Side-chain changes in a minibinder against BkdR

The target was the transcriptional regulator BkdR from Pseudomonadota, possibly a single domain of it: MKLDQIDRRILSHLQENARITNAELAEKVGLSPTPCLRRLRRLEKEKVITGYRSDLDLEVLGLPVSVIILVKLDKEDDASLRAFEKSIAERPEVMECVLVTGKYDYFIKVVLPSLSAYEQFLSEGLLRTENIASIESSFTLRQVAKKGPLPSP

The starting design was a 77-residue minibinder: SSSNSAEDAEKNKILVLVVTKEKNPDGSWNLNILLIYRTPAGEVHKVDMHKKFPSKDAMLAKLKGIMEYLDKYFVLE

Backbone model:
């Protein structure tokens, strides 16, 4: 699917405020409401917009501990990678898991209610298997930047 | 709970916390903890712990105690 400049402006405004009304969005991009809605529905149907979610205050929700975890596996064959990935995908604490290049195999971000919960996540989730060679965990302090709209050429 | 602002002001503030766990060829486990924190008085301290354990379970038991202690007396800054 090719995106024109109007599509890109729709996406930019939605990234800033996903609760924007269609009437307001149409006005901002220079369309009447019907063609604006048609473009929006197309962007959703074509999975250019893959979903919507709200940003939440993790501290208010009782999840103030955020940890970046780098994992090295002992065995790195495809079956071992898939088994690890399946086990991680089942954990609700896991916000992100990415297969990476370099010294480690996986970058994992988790959110947790306490430092004690970090140990429980390791013992009950991550280290139940014998395939872990090493884990390095860095506890995050403050969020310096959280980007809204993606960069636009 | 209600201690978020006043009680936290009287706790040590974690500036760096890095926990590393490594399995050795003989089945023993290394636990490394780098902790840098600031006291309520403003002093900055560094703890650089390196310990070896005969098993994964022994290492995790030590880590559990450390995390419970940090939960009680420290806060992430």
């Amino acid at each position: 699917m090719k995106l024109d400049q109007i599509d890109r402006r729709i996406l930019s405004h939605l990234q800033e405020n996903a609760r924007i009304t269609n009437a307001e969005l149409a006005e901002k991009v220079g369309l009447s409401p019907t063609p604006c809605l048609r473009r929006l529905r197309r962007l959703e149907k074509e999975k250019v917009i893959t979903g919507y979610r709200s940003d939440l205050d993790l501290e208010v929700l009782g999840l103030p501990v955020s940890v970046i975890i780098l994992v090295k596996l002992d065995k790195e064959d495809d079956a071992s990678l898939r088994a690890f990935e399946k086990s991680i995908a089942e954990r609700p604490e896991v916000m992100e898991c990415v297969l990476v290049t370099g010294k480690y195999d996986y970058f994992i971000k988790v959110v947790l209610p306490s430092l004690s919960a970090y140990e429980q996540f390791l013992s009950e989730g991550l280290l139940r298997t014998e395939n872990i060679a090493s884990i390095e965990s860095s506890f995050t302090l403050r969020q310096v930047a959280k980007k809204g709209p993606l960069p636009s050429p | 709970s209600s201690s978020n602002s006043a009680e936290d002001a009287e706790k040590n503030k974690i500036l760096v916390l890095v926990v590393t766990k490594e399995k050795n060829p003989d089945g023993s486990w290394n636990l490394n903890i780098l902790l840098i924190y600031r006291t309520p008085a403003g002093e900055v301290h560094k703890v650089d712990m390196h310990k070896k354990f005969p098993s994964k379970d022994a290492m995790l038991a030590k880590l559990k105690g450390i995390m419970e202690y940090l939960d009680k007396y420290f806060v992430l800054e």

The site had two parts. The binder's first strand paired through backbone hydrogen bonds with the target strand running from A133 to F139, while its second helix lay against the mostly helical target stretch from L115 to L127. All structures and outcomes here were computed rather than measured, so real binding may differ. Each variant was made from, and compared with, the best design so far, and a change was carried forward only where noted.

L60Y replaced a leucine on the binder's second helix that rested against target S123 and L127. The variant scored about level with the starting design. Tyrosine kept both contacts and reached target L122, and binder V19 picked up target Y118. However, binder K21 lost its contacts with target Y118 and L122, and binder K23 lost a hydrogen bond, so gains and losses may have cancelled.

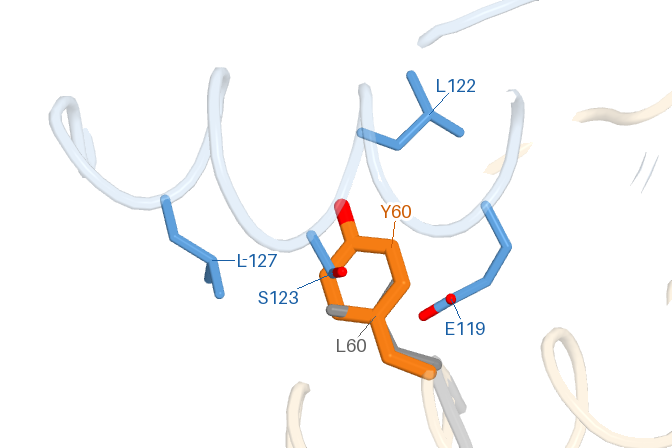
L60Y beside target E119, L122, S123 and L127, with the old side chain in gray, the new one in orange and target residues in blue. Throughout, dashed lines are the polar contacts of just the one model drawn; a bond that most other predictions lack is treated as absent in the text.

K23W changed a first-strand lysine that formed a salt bridge with target D74, hydrogen bonded to the backbone of E130, and both paired with and leaned on A133. This was predicted to diminish binding. Tryptophan retained only the backbone pairing with A133. The likely cost was the positive amino group, which could serve an acidic side chain and a backbone carbonyl at once.

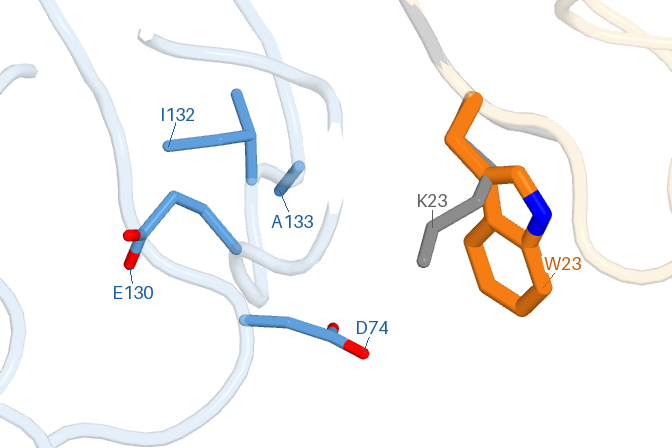
K23W with target D74, E130, I132 and A133.

V18I enlarged a first-strand valine that lay against target E136. Predicted binding was essentially unchanged. Isoleucine touched the same glutamate, and its extra carbon apparently found nothing useful to do.

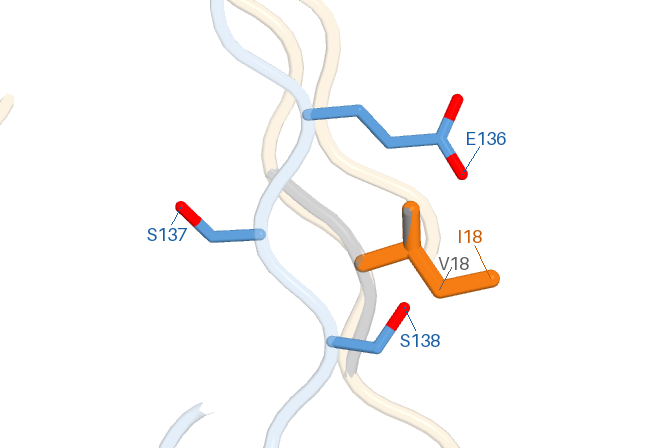
V18I alongside target E136, S137 and S138.

T20V swapped the hydroxyl for a methyl on a first-strand threonine that only grazed target I135 and E136. It scored on a par with the starting design. Valine settled against E136, but a small nonpolar contact with a charged residue was probably worth little.

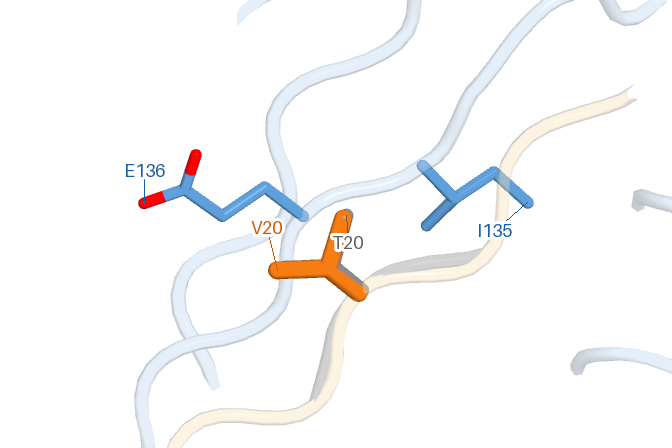
T20V near target I135 and E136.

M67R put arginine in place of a second-helix methionine nestled against target L115 and Y118. The variant scored far below the starting design. The complex could not be modelled reliably, leaving no new contacts to interpret. One plausible explanation is that this hydrophobic patch could not accommodate a charged group, which is costly to strip of water.

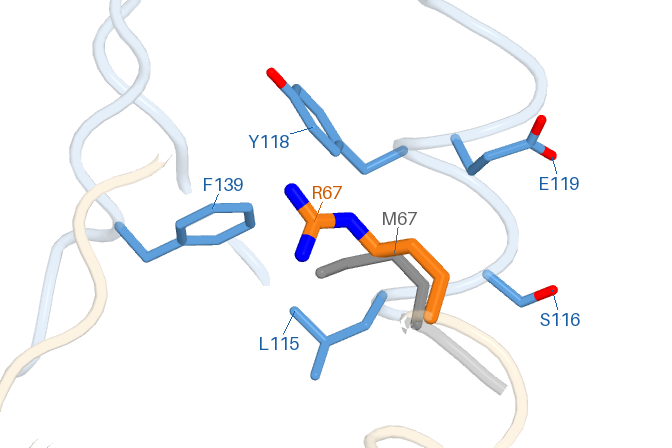
M67R with target L115, S116, Y118, E119 and F139.

L63V shortened a second-helix leucine that touched target E119. The change was predicted to boost binding and was carried forward. Valine still touched E119, and the differences appeared nearby. Binder K21 gave up its hydrogen bond to target Y118 and its packing against L122 and I135, instead forming a salt bridge with E119 and touching L127. Binder W29, on the second strand, also came against target L127. The smaller side chain may have let its neighbours settle into a better arrangement.

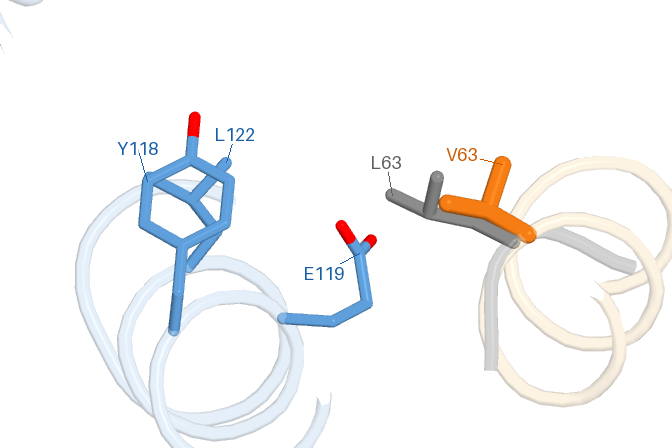
L63V beside target Y118, E119 and L122.

V16A trimmed a first-strand valine that only brushed target L141. It scored about the same as the best design so far, which now carried L63V. Alanine made no consistent target contact, while binder M67 gained packing against target Y118. The valine had probably contributed little to the interface.

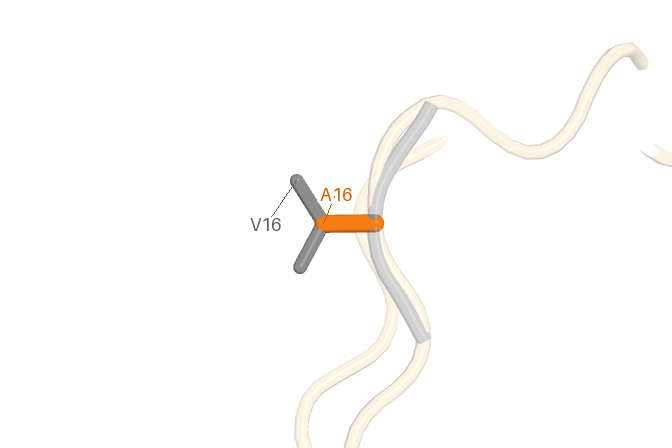
V16A, with no target residue close enough to be drawn.

K21L replaced the first-strand lysine that now bridged to target E119, touched L127 and paired with the backbone of I135. This variant scored above the best design so far, and K21L was kept alongside L63V. Leucine preserved the backbone pairing and fitted against target L122 and I135. Around it, binder V19 gained contact with target Y118, binder W29 with target I132, and binder L60 with target L122, although binder L17, V18 and E22 lost some packing. In such hydrophobic surroundings, a nonpolar side chain was probably worth more than a salt bridge that required partly burying a charge.

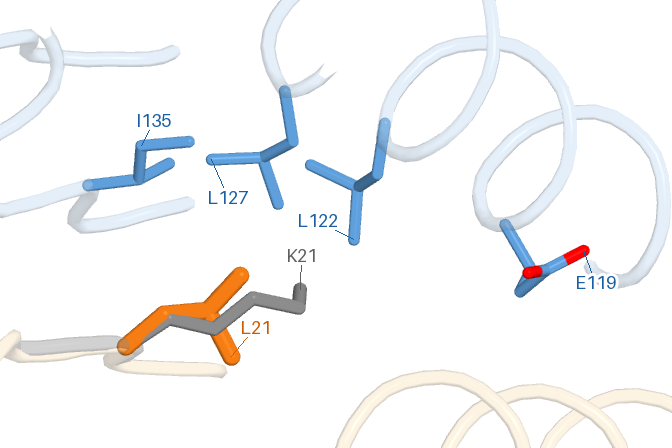
K21L among target E119, L122, L127 and I135.

T20R placed a long, positive side chain where the binder's threonine skimmed target I135 and E136. The predicted effect on binding was negligible. Arginine formed a salt bridge with E136 but also approached target K103, so repulsion may have offset the attraction. Added contacts from binder E22 and D71 brought no evident benefit either.

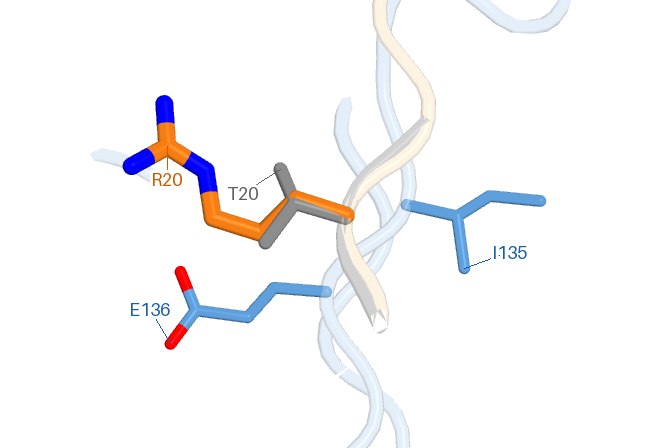
T20R next to target I135 and E136.

S2R changed a loop serine near the binder's N-terminus that had no lasting contact with the target. The variant scored level with the best design so far. Arginine found no partner either, presumably because it sat too far from the site.

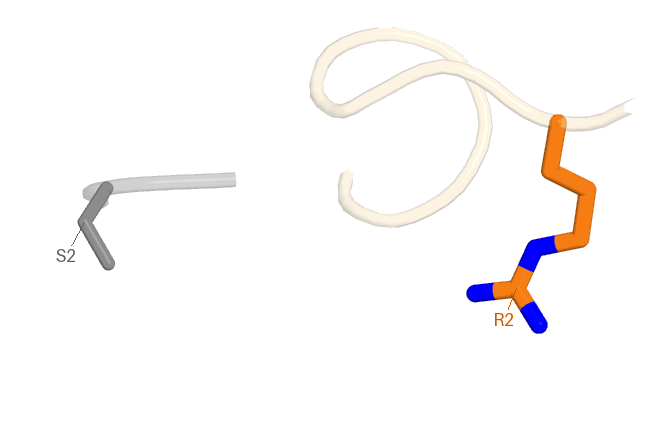
S2R, with the old binder laid onto the new pose and no target residue near enough to be drawn.

K64R exchanged one positive residue for another on the second helix, where lysine lay against target E119. Predicted binding hardly moved. Arginine kept that contact and added a salt bridge to E119, while binder W29 lost touch with target I132. Salt bridges exposed to water often yield little, which may have been the case here.

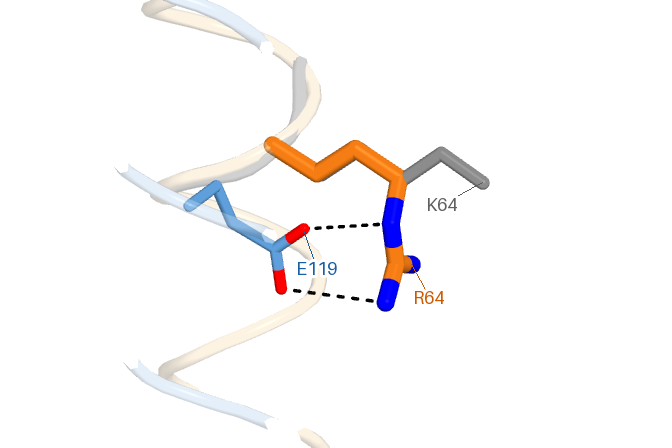
K64R with target E119.

V18I was tried again, now with L63V and K21L present and the valine only lightly touching target E136, S137 and S138. It scored neither clearly above nor below the best design so far. Isoleucine made the same glancing contacts, suggesting that this side chain lay outside the tightly packed region.

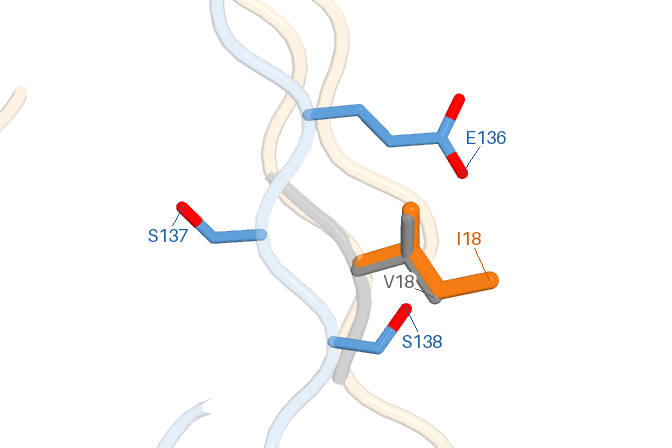
V18I near target E136, S137 and S138.

L15F introduced an aromatic ring at a first-strand leucine that just reached target L141. No appreciable change in binding was predicted. Phenylalanine was equally marginal against L141, although binder L76 now rested on that target residue. The position was probably too peripheral for extra bulk to help.

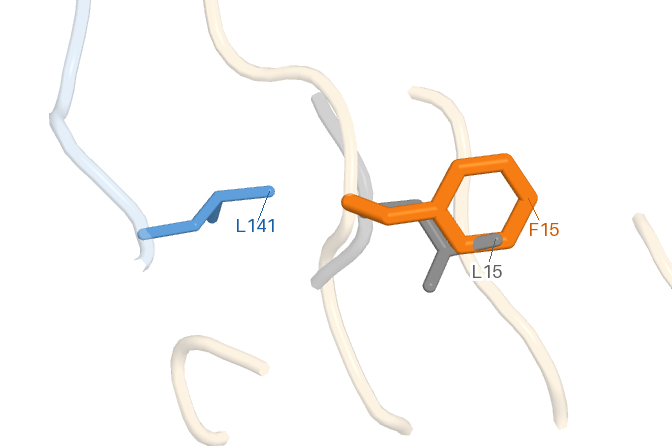
L15F beside target L141.

M67H substituted histidine for the binder methionine lying against target L115 and Y118. The variant scored about even with the best design so far. Histidine held both contacts, and binder V63 and D71 gained some packing while W29 and L70 lost some. Unlike arginine, histidine is compact and mostly uncharged at neutral pH, which may explain why the patch tolerated it.

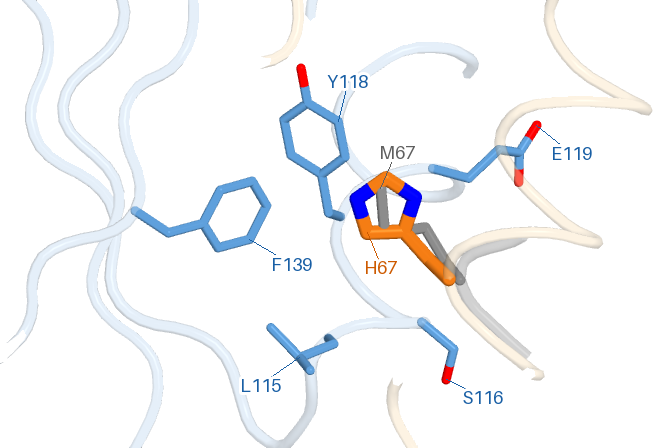
M67H among target L115, S116, Y118, E119 and F139.

T20V was repeated in the updated binder, whose threonine still made only faint contact with target I135 and E136. It left predicted binding about where it was. Valine again lay against E136, apparently burying too little nonpolar surface to matter.

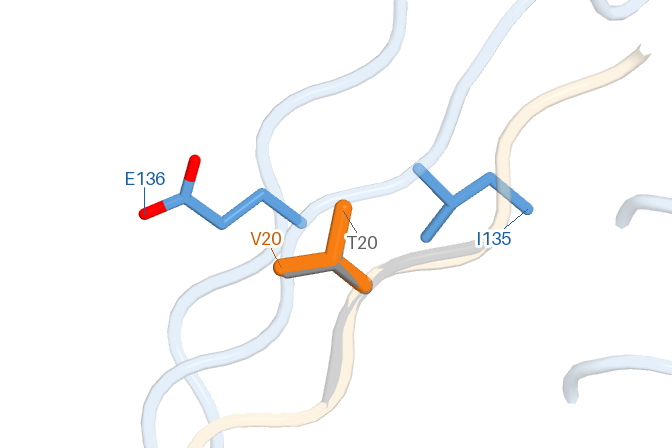
T20V alongside target I135 and E136.

E22L removed a negative charge from the first strand, where glutamate grazed target A133 and S134. This scored much like the best design so far. Leucine engaged those residues no more closely, and binder W29 lost its contact with target I132. Side chains alternate sides along a strand, so this one probably faced away from the hydrophobic cluster around binder L21.

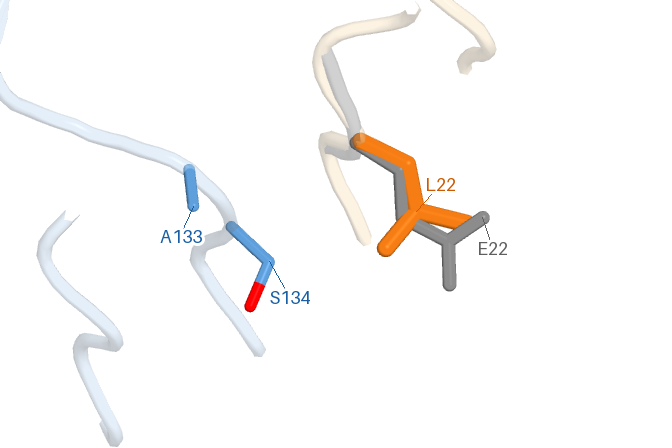
E22L near target A133 and S134.

V19I added a carbon to a first-strand valine that leaned on target Y118 and paired with the backbone of S137. The change was predicted to be roughly neutral for binding. Isoleucine kept both interactions and also reached target F139. The contacts did not explain why that extra packing brought no gain.

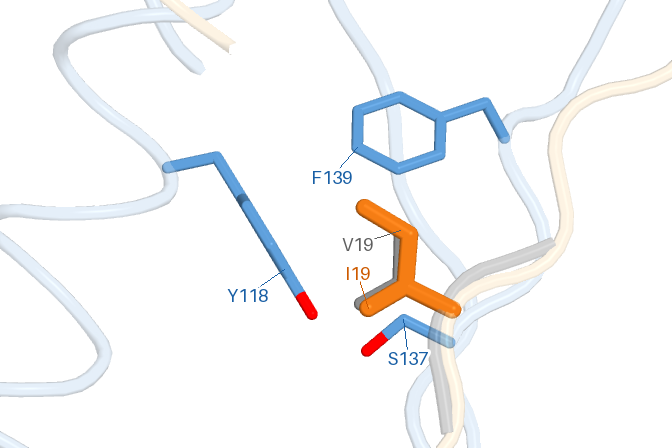
V19I with target Y118, S137 and F139.

L76F enlarged a leucine on the binder's fourth strand that sat against target V65. The variant scored close to the best design so far. Phenylalanine left V65 for target L115 and F139, and binder L60 lost contact with target L122. It seemed to be an even trade between hydrophobic contacts.

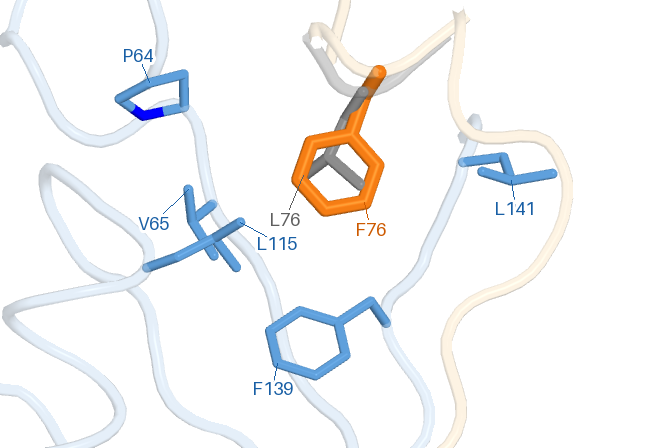
L76F among target P64, V65, L115, F139 and L141.

E68K reversed the charge of a second-helix glutamate that only brushed target S116. Predicted binding stayed much the same. Lysine remained at the fringe of S116, and binder W29 lost its packing against target I132. Neither charge had a salt-bridge partner on the target, which probably made the sign unimportant.

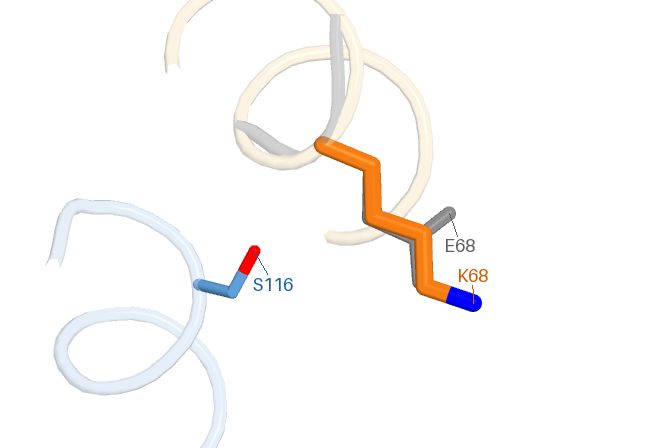
E68K beside target S116.

The best design overall carried L63V and K21L, scored far above the starting design and had a confidently predicted interface: SSSNSAEDAEKNKILVLVVTLEKNPDGSWNLNILLIYRTPAGEVHKVDMHKKFPSKDAMLAKVKGIMEYLDKYFVLE

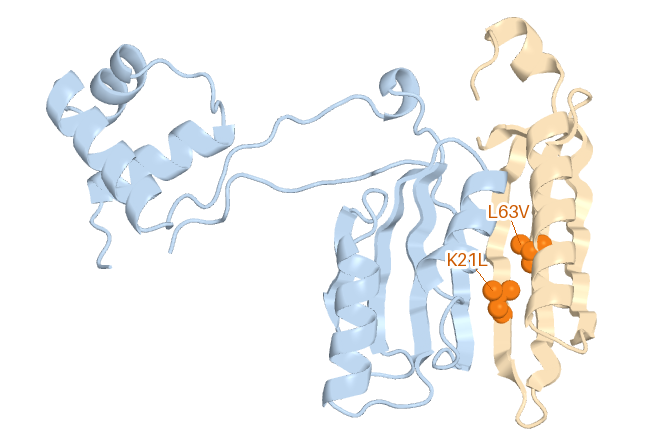
The whole final complex, with the target in pale blue, the binder in pale orange and the side chains that differ from the start as orange spheres.

The predictions favored a binder that paired with the target's strand and covered the hydrophobic surface beside it. Binder L17, V19, L21 and K23 supplied backbone hydrogen bonds to target F139, S137, I135 and A133, respectively. Nonpolar side chains suited the first three, with leucine preferred to lysine at position 21, against target L122 and I135. At position 23 lysine was preferred to tryptophan, reaching target D74 and the nearby loop backbone.

On the binder's helix, valine was favored over leucine at position 63, while nonpolar L60, M67 and L70, helped by W29 from the second strand, covered target L115, Y118, L122 and L127. Binder K56 and D71 made polar contacts at either end of that patch, though neither was varied. The changes to avoid were tryptophan at binder position 23 and especially arginine at 67, where methionine or histidine fitted. Extra bulk or new salt bridges around the rim offered no clear predicted gain in binding.